# Designing a minibinder against an AsnC family regulator

The target is an AsnC family transcriptional regulator from a Rhodospirillaceae bacterium, possibly a single domain of it: MSEIDKVVVDILEQLATKQSIISYKNLADRAGIVSPGKIYKITKILENLIIEDHSNNRPLLSALVVGRGGIPGRGFFQLCKNIKRYFGPETGPQAKVFHELEKKLVYDSKTF

The starting design is an 88-residue minibinder: MSVKEIIKDLREIKEAFKRRENVLDKIANLIKKLREAGKEKKYIEVRDKVLKILALGAGIEFKEPIDEGLKEVIRKIEELIEEVEREQ

Structure prediction before any mutation:
């Protein structure tokens, strides 16, 4: 795991404790990810995190990262479908409910 | 996590669907329990099937007849309960 990956995880863990979300751009900025390819770079980190969290049966920290409208990009749902964690279309009410579930799982992991 | 505990939680989810209650909290709680119980295939399979049921249920809220979609969700939960019983 790179130093940038550790920074991204630390930011997401802090957000989980505060029950907060963050945009792709603001996360990349806070992690110190620079152009060119800033959004591509943060997206690849988040994809690897989804795979790692899923394979360890953990809540998906990447669910805290959203685009406009407060929902993750389609790539989040595509990857979750490919690894057999999500079973609906990439938009619409099923995607919204899945996203709410994953956020709740993350937030509940920080309560005692 | 015992088979009886899984079945009890699935029955509670079924009843919440029937009453048009918020099922998300009950599903999240079951998934948390399955995660805490371990990484065995049996727990992962229940988690995956519950997620499929949630996706099915999320798709019926805006359609008529709602009763037919709800019957399918209930049937899928009953099938999962039977599968869990058979694996014991």
């Amino acid at each position: 795991m790179s130093e940038i990956d550790k920074v991204v995880v630390d930011i997401l863990e802090q957000l989980a404790t505060k029950q907060s979300i963050i945009s792709y751009k603001n996360l990349a900025d806070r992690a110190g990810i620079v152009s060119p390819g800033k959004i591509y770079k943060i997206t690849k980190i988040l994809e690897n995190l989804i795979i790692e969290d899923h394979s360890n049966n953990r809540p998906l920290l990447s669910a805290l990262v959203v685009g406009r409208g407060g929902i993750p990009g389609r790539g989040f749902f595509q990857l979750c479908k490919n690894i057999k964690r999500y079973f609906g279309p990439e938009t619409g009410p099923q995607a919204k409910v899945f996203h709410e579930l994953e956020k709740k799982l993350v937030y509940d992991s920080k309560t005692f | 996590m015992s088979v009886k505990e899984i079945i009890k939680d699935l029955r509670e989810i079924k009843e919440a669907f029937k009453r048009r209650e918020n099922v998300l909290d009950k599903i999240a709680n079951l998934i948390k329990k399955l995660r805490e119980a371990g990484k065995e295939k049996k727990y992962i399979e229940v988690r995956d099937k519950v997620l499929k049921i949630l996706a099915l249920g999320a798709g019926i809220e805006f359609k008529e007849p709602i009763d037919e979609g709800l019957k399918e969700v209930i049937r899928k939960i009953e099938e999962l309960i039977e599968e869990v019983e058979r694996e014991q």

The site on the target combines two loops with a helical face. One loop carries N57, R58 and P59, just after the helical N56, and the other runs from K84 to G88, with the aromatic F87. The helical face, from P93 to D108, mixes hydrophobic V97, F98, L101 and L105 with charged E100 and K104.

Binder helix 2 lies along target L101, K104 and L105 and reaches P59, while helix 3 covers target F87, Q94 and V97. All structures and outcomes here are model predictions, and experiments could show something different.

Each variant is compared with the parent sequence, the best design up to that point. Substitutions always refer to the binder.

## R35M

R35M scores far below the parent sequence. In the parent, R35 on helix 2 rests against target P59. Methionine keeps a long, flexible chain but gives up the charge and hydrogen-bonding groups. The variant cannot be placed reliably on the target, which suggests that arginine helps position this design.

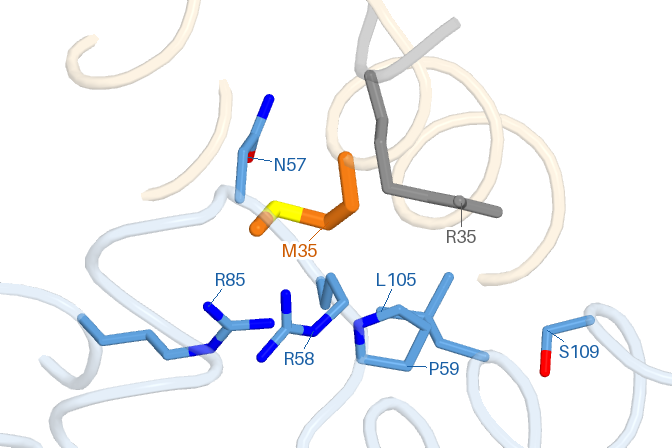
R35M near target N57, R58 and P59, overlaid on the parent pose, with the old side chain gray, the new one orange and target residues blue. In every panel, a dashed line is a polar contact in that particular model; the text follows the consensus of the predictions, so the two can differ.

## K39L+R47S+K52V

K39L+R47S+K52V scores below the parent sequence. Loop residue K39 and helix 3 residue R47 originally hydrogen-bond to target N56 and N57, respectively, while K52 lies against target F87. All three replacements are shorter and uncharged, so lost reach is a plausible cause, but the binding mode is too uncertain to tell.

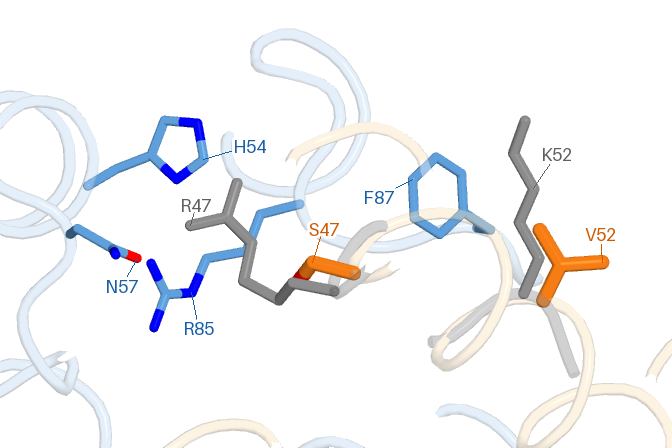
R47S and K52V, overlaid on the parent pose, with target N57, R85 and F87.

## L24A+D48A

The double substitution L24A+D48A scores far below its parent. L24 on helix 2 normally touches target E100 and L101, and D48 on helix 3 touches target F87. Alanine probably leaves gaps at both places, though no dependable complex emerges to show which matters more.

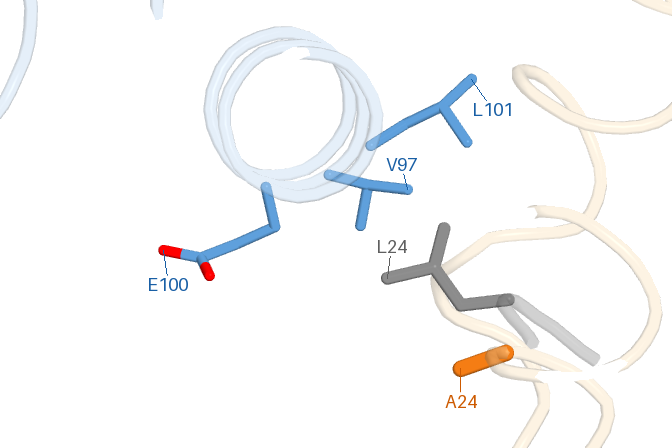
L24A, overlaid on the parent pose, with target V97, E100 and L101.

## A28L+R47S+D48W

A28L+R47S+D48W also scores far below the parent sequence. It adds bulk opposite target K104 and F87 and shortens the side chain that bonds to target N57. Either crowding or the lost bond could be responsible, and the model finds no clear way to dock the variant.

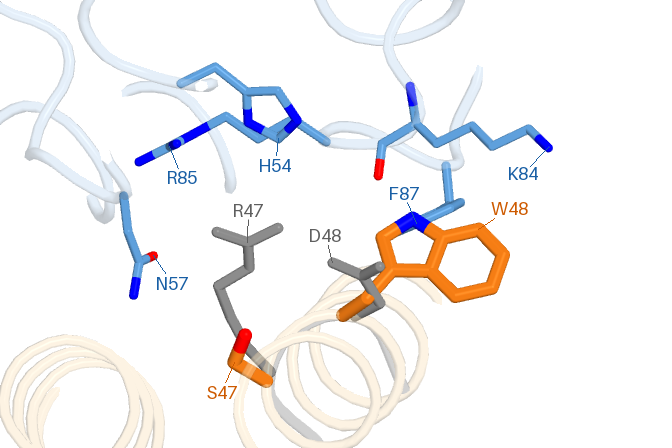
D48W and R47S, overlaid on the parent pose, with target N57, K84 and F87.

## R35K+D48Y+A55M

With R35K+D48Y+A55M, the design scores far below the parent. Lysine preserves the charge beside target P59 but lacks arginine's flat guanidinium group. Tyrosine and methionine both enlarge helix 3 near target F87, which A55 only grazes. The placement is unreliable, and the three effects cannot be separated.

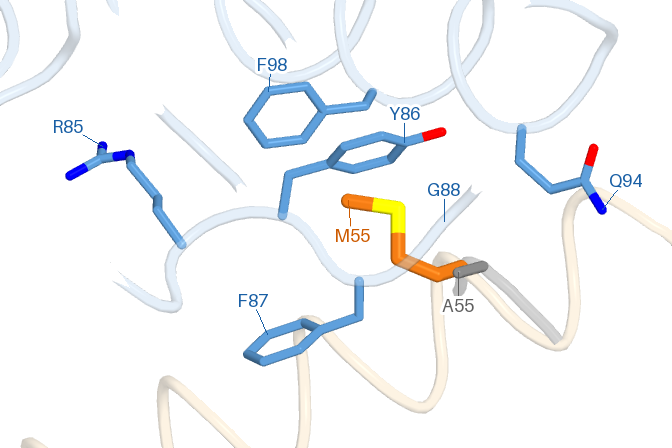
A55M, overlaid on the parent pose, with target Y86, F87 and Q94.

## L30F+D48E

L30F+D48E scores above the parent sequence and replaces it. Position 30 on helix 2 has no lasting target contact before or after. E48 stays against target F87, while binder L54 loses touch with target L101. Glutamate adds a methylene and favors helices more than aspartate does, which may help, but the contacts do not explain the gain.

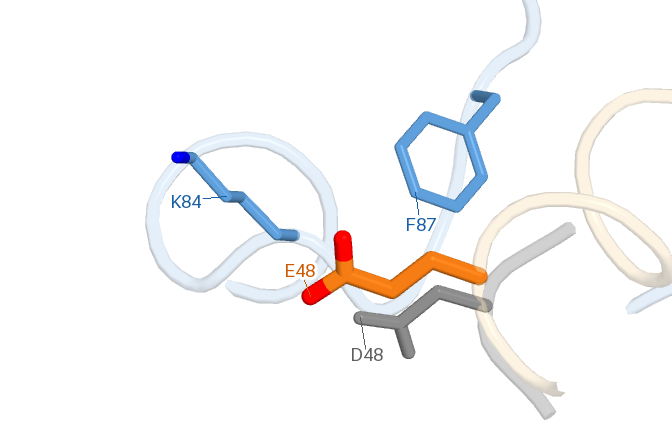
D48E beside target K84 and F87.

## R35K+K39L+A58V

R35K+K39L+A58V scores below the new parent. The binder adopts another pose, in which positions 35 and 39 no longer hold target N56, N57 and P59. On helix 3, V58 meets target Y86, V97 and F98, where alanine met Q94 and V97. This more hydrophobic contact apparently does not make up for releasing the N57 region.

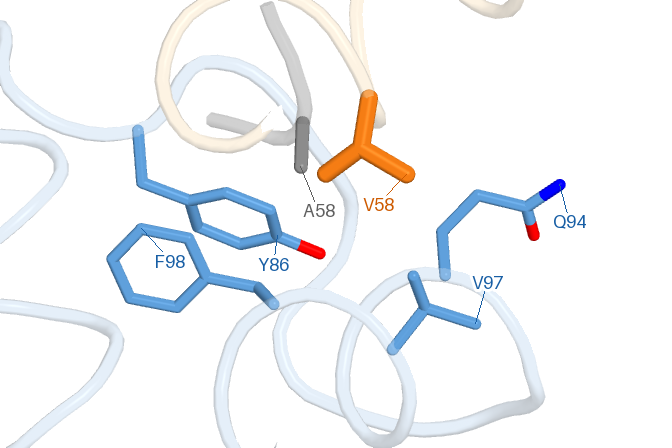
A58V with target Y86, V97 and F98, the old binder overlaid on the new pose.

## E48I+K52F

The pair E48I+K52F scores far below the parent sequence. Both original side chains lie against target F87, and hydrophobic replacements might seem to suit its ring. Yet no trustworthy pose results. Flexible chains with polar tips may fit better, since they can touch the ring while reaching water.

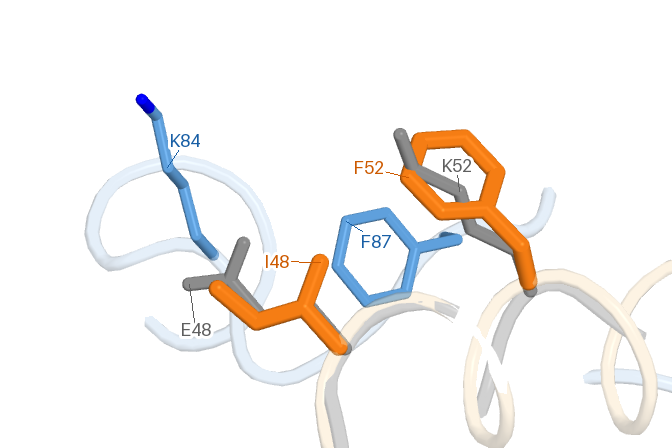
K52F and E48I, overlaid on the parent pose, with target K84 and F87.

## R35M with L30F+D48E in place

In this background, R35M again scores far below its parent. Arginine here touches both N57 and P59 of the target, and with methionine the docking becomes uncertain. This parent, too, seems to depend on arginine for its placement.

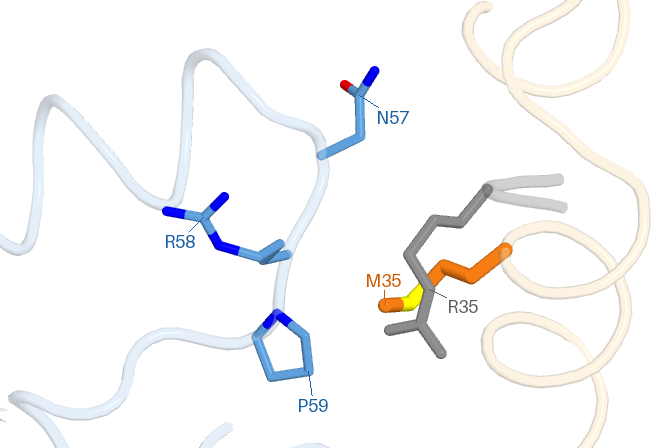
R35M with target N57, R58 and P59.

## R35I+A37K+G59I

R35I+A37K+G59I scores far below the parent. I35 touches target N57 and forms a backbone hydrogen bond to it, but no longer reaches P59. Position 37 on helix 2 stays out of contact, while I59 on helix 3 turns a glancing contact with target Q94 into a firmer one. The loss of P59 may contribute, though no substitution is isolated.

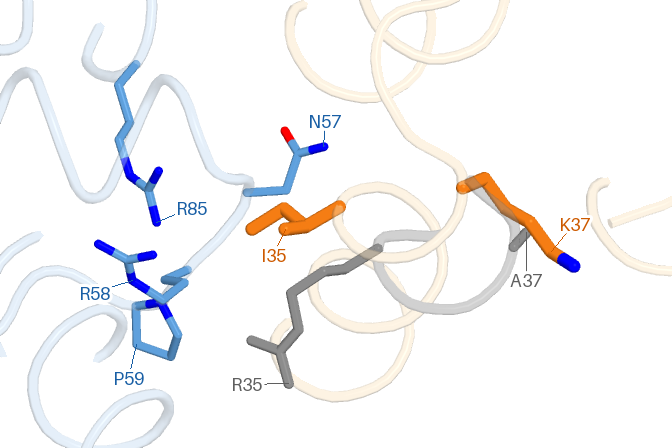
R35I and A37K with target N57, R58 and P59.

## R35T+K39Q

R35T+K39Q likewise scores far below the parent sequence. The binder settles elsewhere, with T35 just brushing target K104 and Q39 against target F112. Their former partners, N56, N57 and P59, are abandoned, suggesting that these two positions help set the binder's orientation.

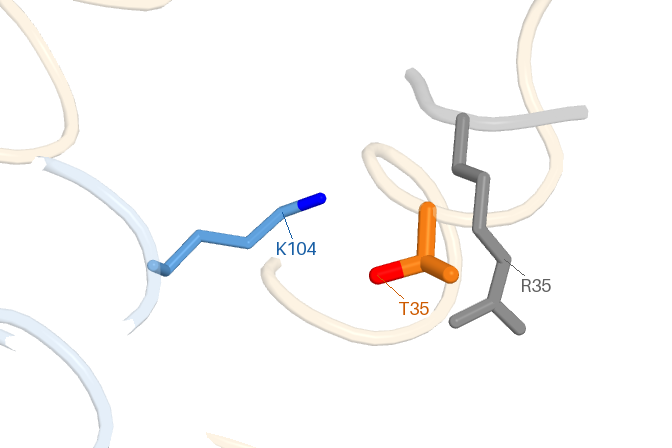
R35T with target K104, the old binder overlaid on the new pose.

## R35A+L51E

The R35A+L51E variant scores far below its parent. A35 loses target P59 and only skims N57. E51 on helix 3 still meets target F87, but puts a charge against the ring. As the pose shifts, binder I44 and R47 move onto F87 and K52 leaves it. Binder I31 loses target L105, and R47 trades its N57 bond for a place near the positive target R85. Both substitutions plausibly disturb the fit.

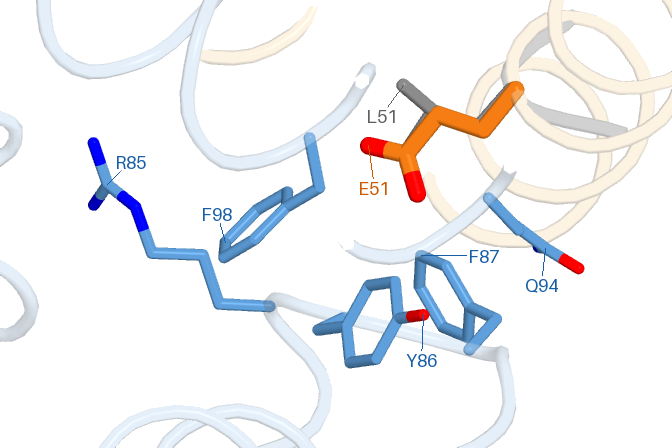
L51E with target R85, F87 and F98, the old binder overlaid on the new pose.

## R35Q+G38A+L54F

R35Q+G38A+L54F scores below the parent sequence. In a changed pose, Q35 leaves target N57 and P59 for a faint contact with K104, and loop residue 38 loses its light touch on N57. F54 on helix 3 only grazes target L101, whereas leucine sat against V97. The larger ring thus brings no better packing.

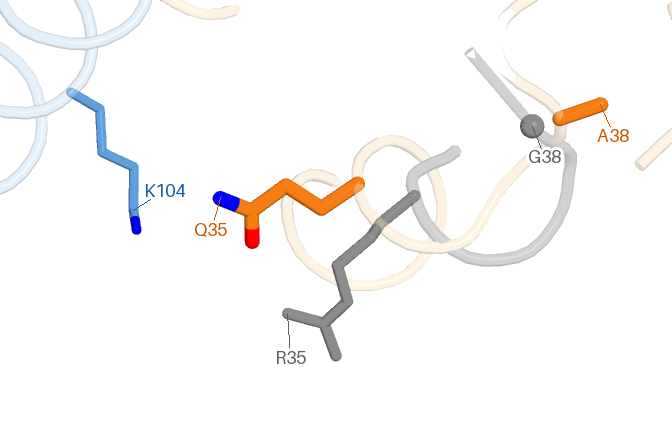
R35Q and G38A with target K104, the old binder overlaid on the new pose.

## A55L

A55L scores above the parent sequence and is carried forward. Alanine at this helix 3 position rests only on target F87, whereas leucine reaches Y86, F87 and Q94. It probably fills spare room between the aromatic loop and the target helix.

The surrounding interface adjusts. Binder R35 gains a salt bridge to target E102, G38 a backbone hydrogen bond to N57, and A28 a contact with L105. Binder I31, R47 and A58 lose their links to target L105, N57 and Q94, respectively.

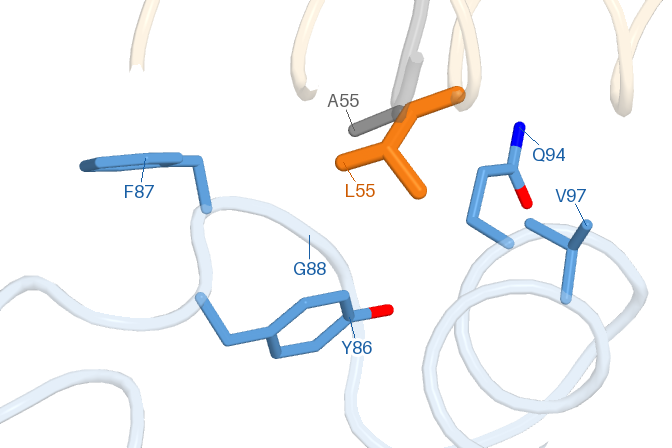
A55L with target Y86, F87 and Q94.

## N29D+R35M+I74Y

N29D+R35M+I74Y scores above its parent and becomes the parent sequence. M35 keeps the backbone bond to target N57 and lies along N57, R58 and P59. It gives up the salt bridge to target E102 but also removes a positive charge near target R85.

D29 on helix 2 comes close to the like-charged target D108, and Y74 on helix 4 makes no stable contact. Binder K32 now bonds to the backbone of D108, R47 recovers target N57, and I31 takes over target L105 from A28.

R35M scored far below both earlier parents, so its effect appears to depend on context. L55, D29 or Y74 may let the binder accommodate it, and no single substitution can take the credit.

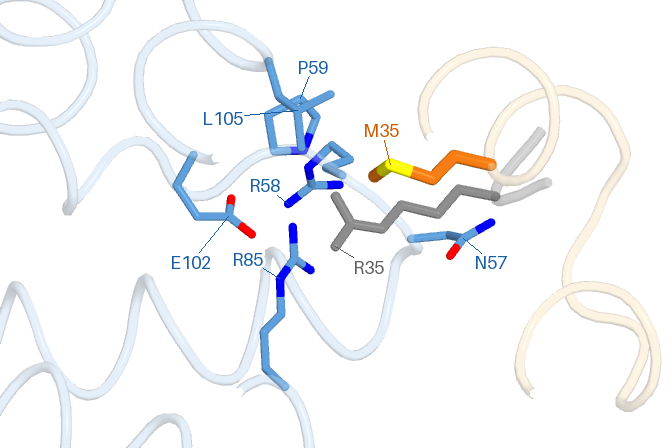
R35M with target N57, R58, P59, R85 and E102.

## A28L+G38S+L51W

A28L+G38S+L51W scores far below the parent. It enlarges three interface residues: A28 against target K104, G38 whose backbone bonds to target N57, and L51 against target F87 and F98. Crowding is a reasonable guess, but no credible arrangement is found to support it.

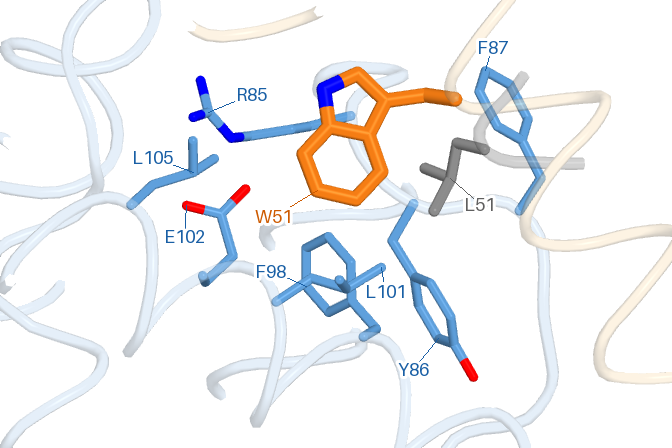
L51W, overlaid on the parent pose, with target F87, F98 and L101.

## M35I

M35I scores below the parent sequence. The backbone bond to target N57 survives, but the packing along N57, R58 and P59 disappears. Both residues are hydrophobic, so shape is the likely difference: isoleucine is shorter and branches close to the backbone.

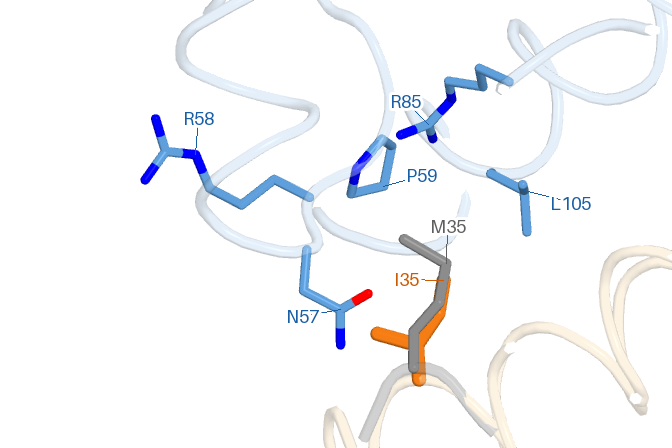
M35I with target N57, R58 and P59.

## L51R

On its own, L51R scores below the parent. Arginine leaves target F87 and F98, touches L101 and forms a salt bridge with E102, while approaching the positive R85. Binder M35 also loses its N57 bond and P59 contact. The salt bridge seems a poor exchange for leucine's fit against two aromatic rings.

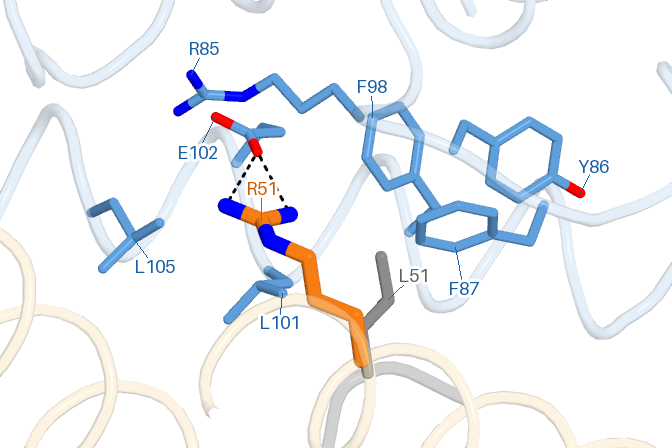
L51R with target R85, F87, F98 and E102.

## A28L

A28L alone scores far below the parent sequence. Leucine extends alanine's contact with target K104 to L101 and L105, and binder M35 also gains L105. However, binder D25 stops packing against K104, and K32 loses its bond to the D108 backbone. The extra bulk may keep helix 2 from seating closely, which could also contribute to both earlier A28L results.

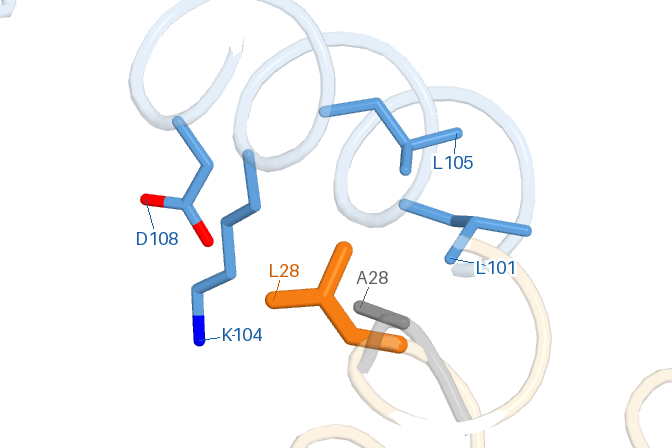
A28L with target L101, K104, L105 and D108.

## What this target wants from a binder

The best design carries N29D+L30F+R35M+D48E+A55L+I74Y. It scores far above the starting design, and its interface is predicted with confidence.

Its sequence is: MSVKEIIKDLREIKEAFKRRENVLDKIADFIKKLMEAGKEKKYIEVREKVLKILLLGAGIEFKEPIDEGLKEVYRKIEELIEEVEREQ

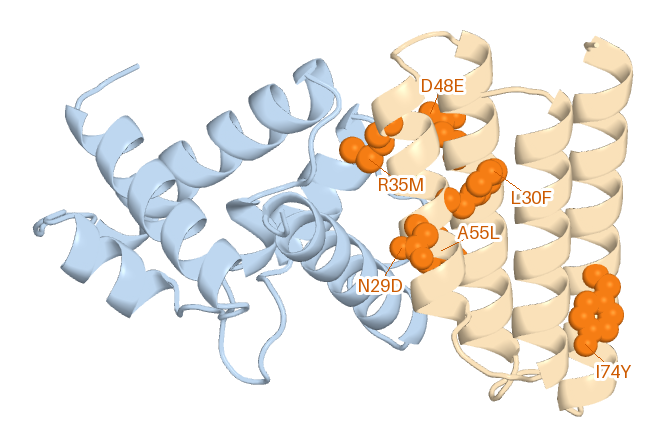
The final complex, with the target pale blue, the binder pale orange and the side chains changed from the start as orange spheres.

On binder helix 3, the predictions favor leucine at 51, against target F87 and F98, and at 55, against target Y86, F87 and Q94. The flexible, charged E48 and K52 also line F87, while L54 and A58 cover target V97, though these positions are never changed alone.

On helix 2, the predictions favor a small alanine at 28, facing target K104. Around it, hydrophobic L24 and I31 meet target L101, D25 pairs with K104, and K32 bonds to the D108 backbone. Position 35 appears to need a long side chain that reaches target P59: arginine in the earlier backgrounds, methionine in the final one. Binder G38, K39 and R47 add hydrogen bonds to the target's S55 to N57 segment.

The predictions argue against leucine's bulk at 28, a charge at 51, a short or β-branched residue at 35, and making 48 and 52 hydrophobic together. Added contacts appear to help most when the binder keeps its hold on both target loops and the helical face.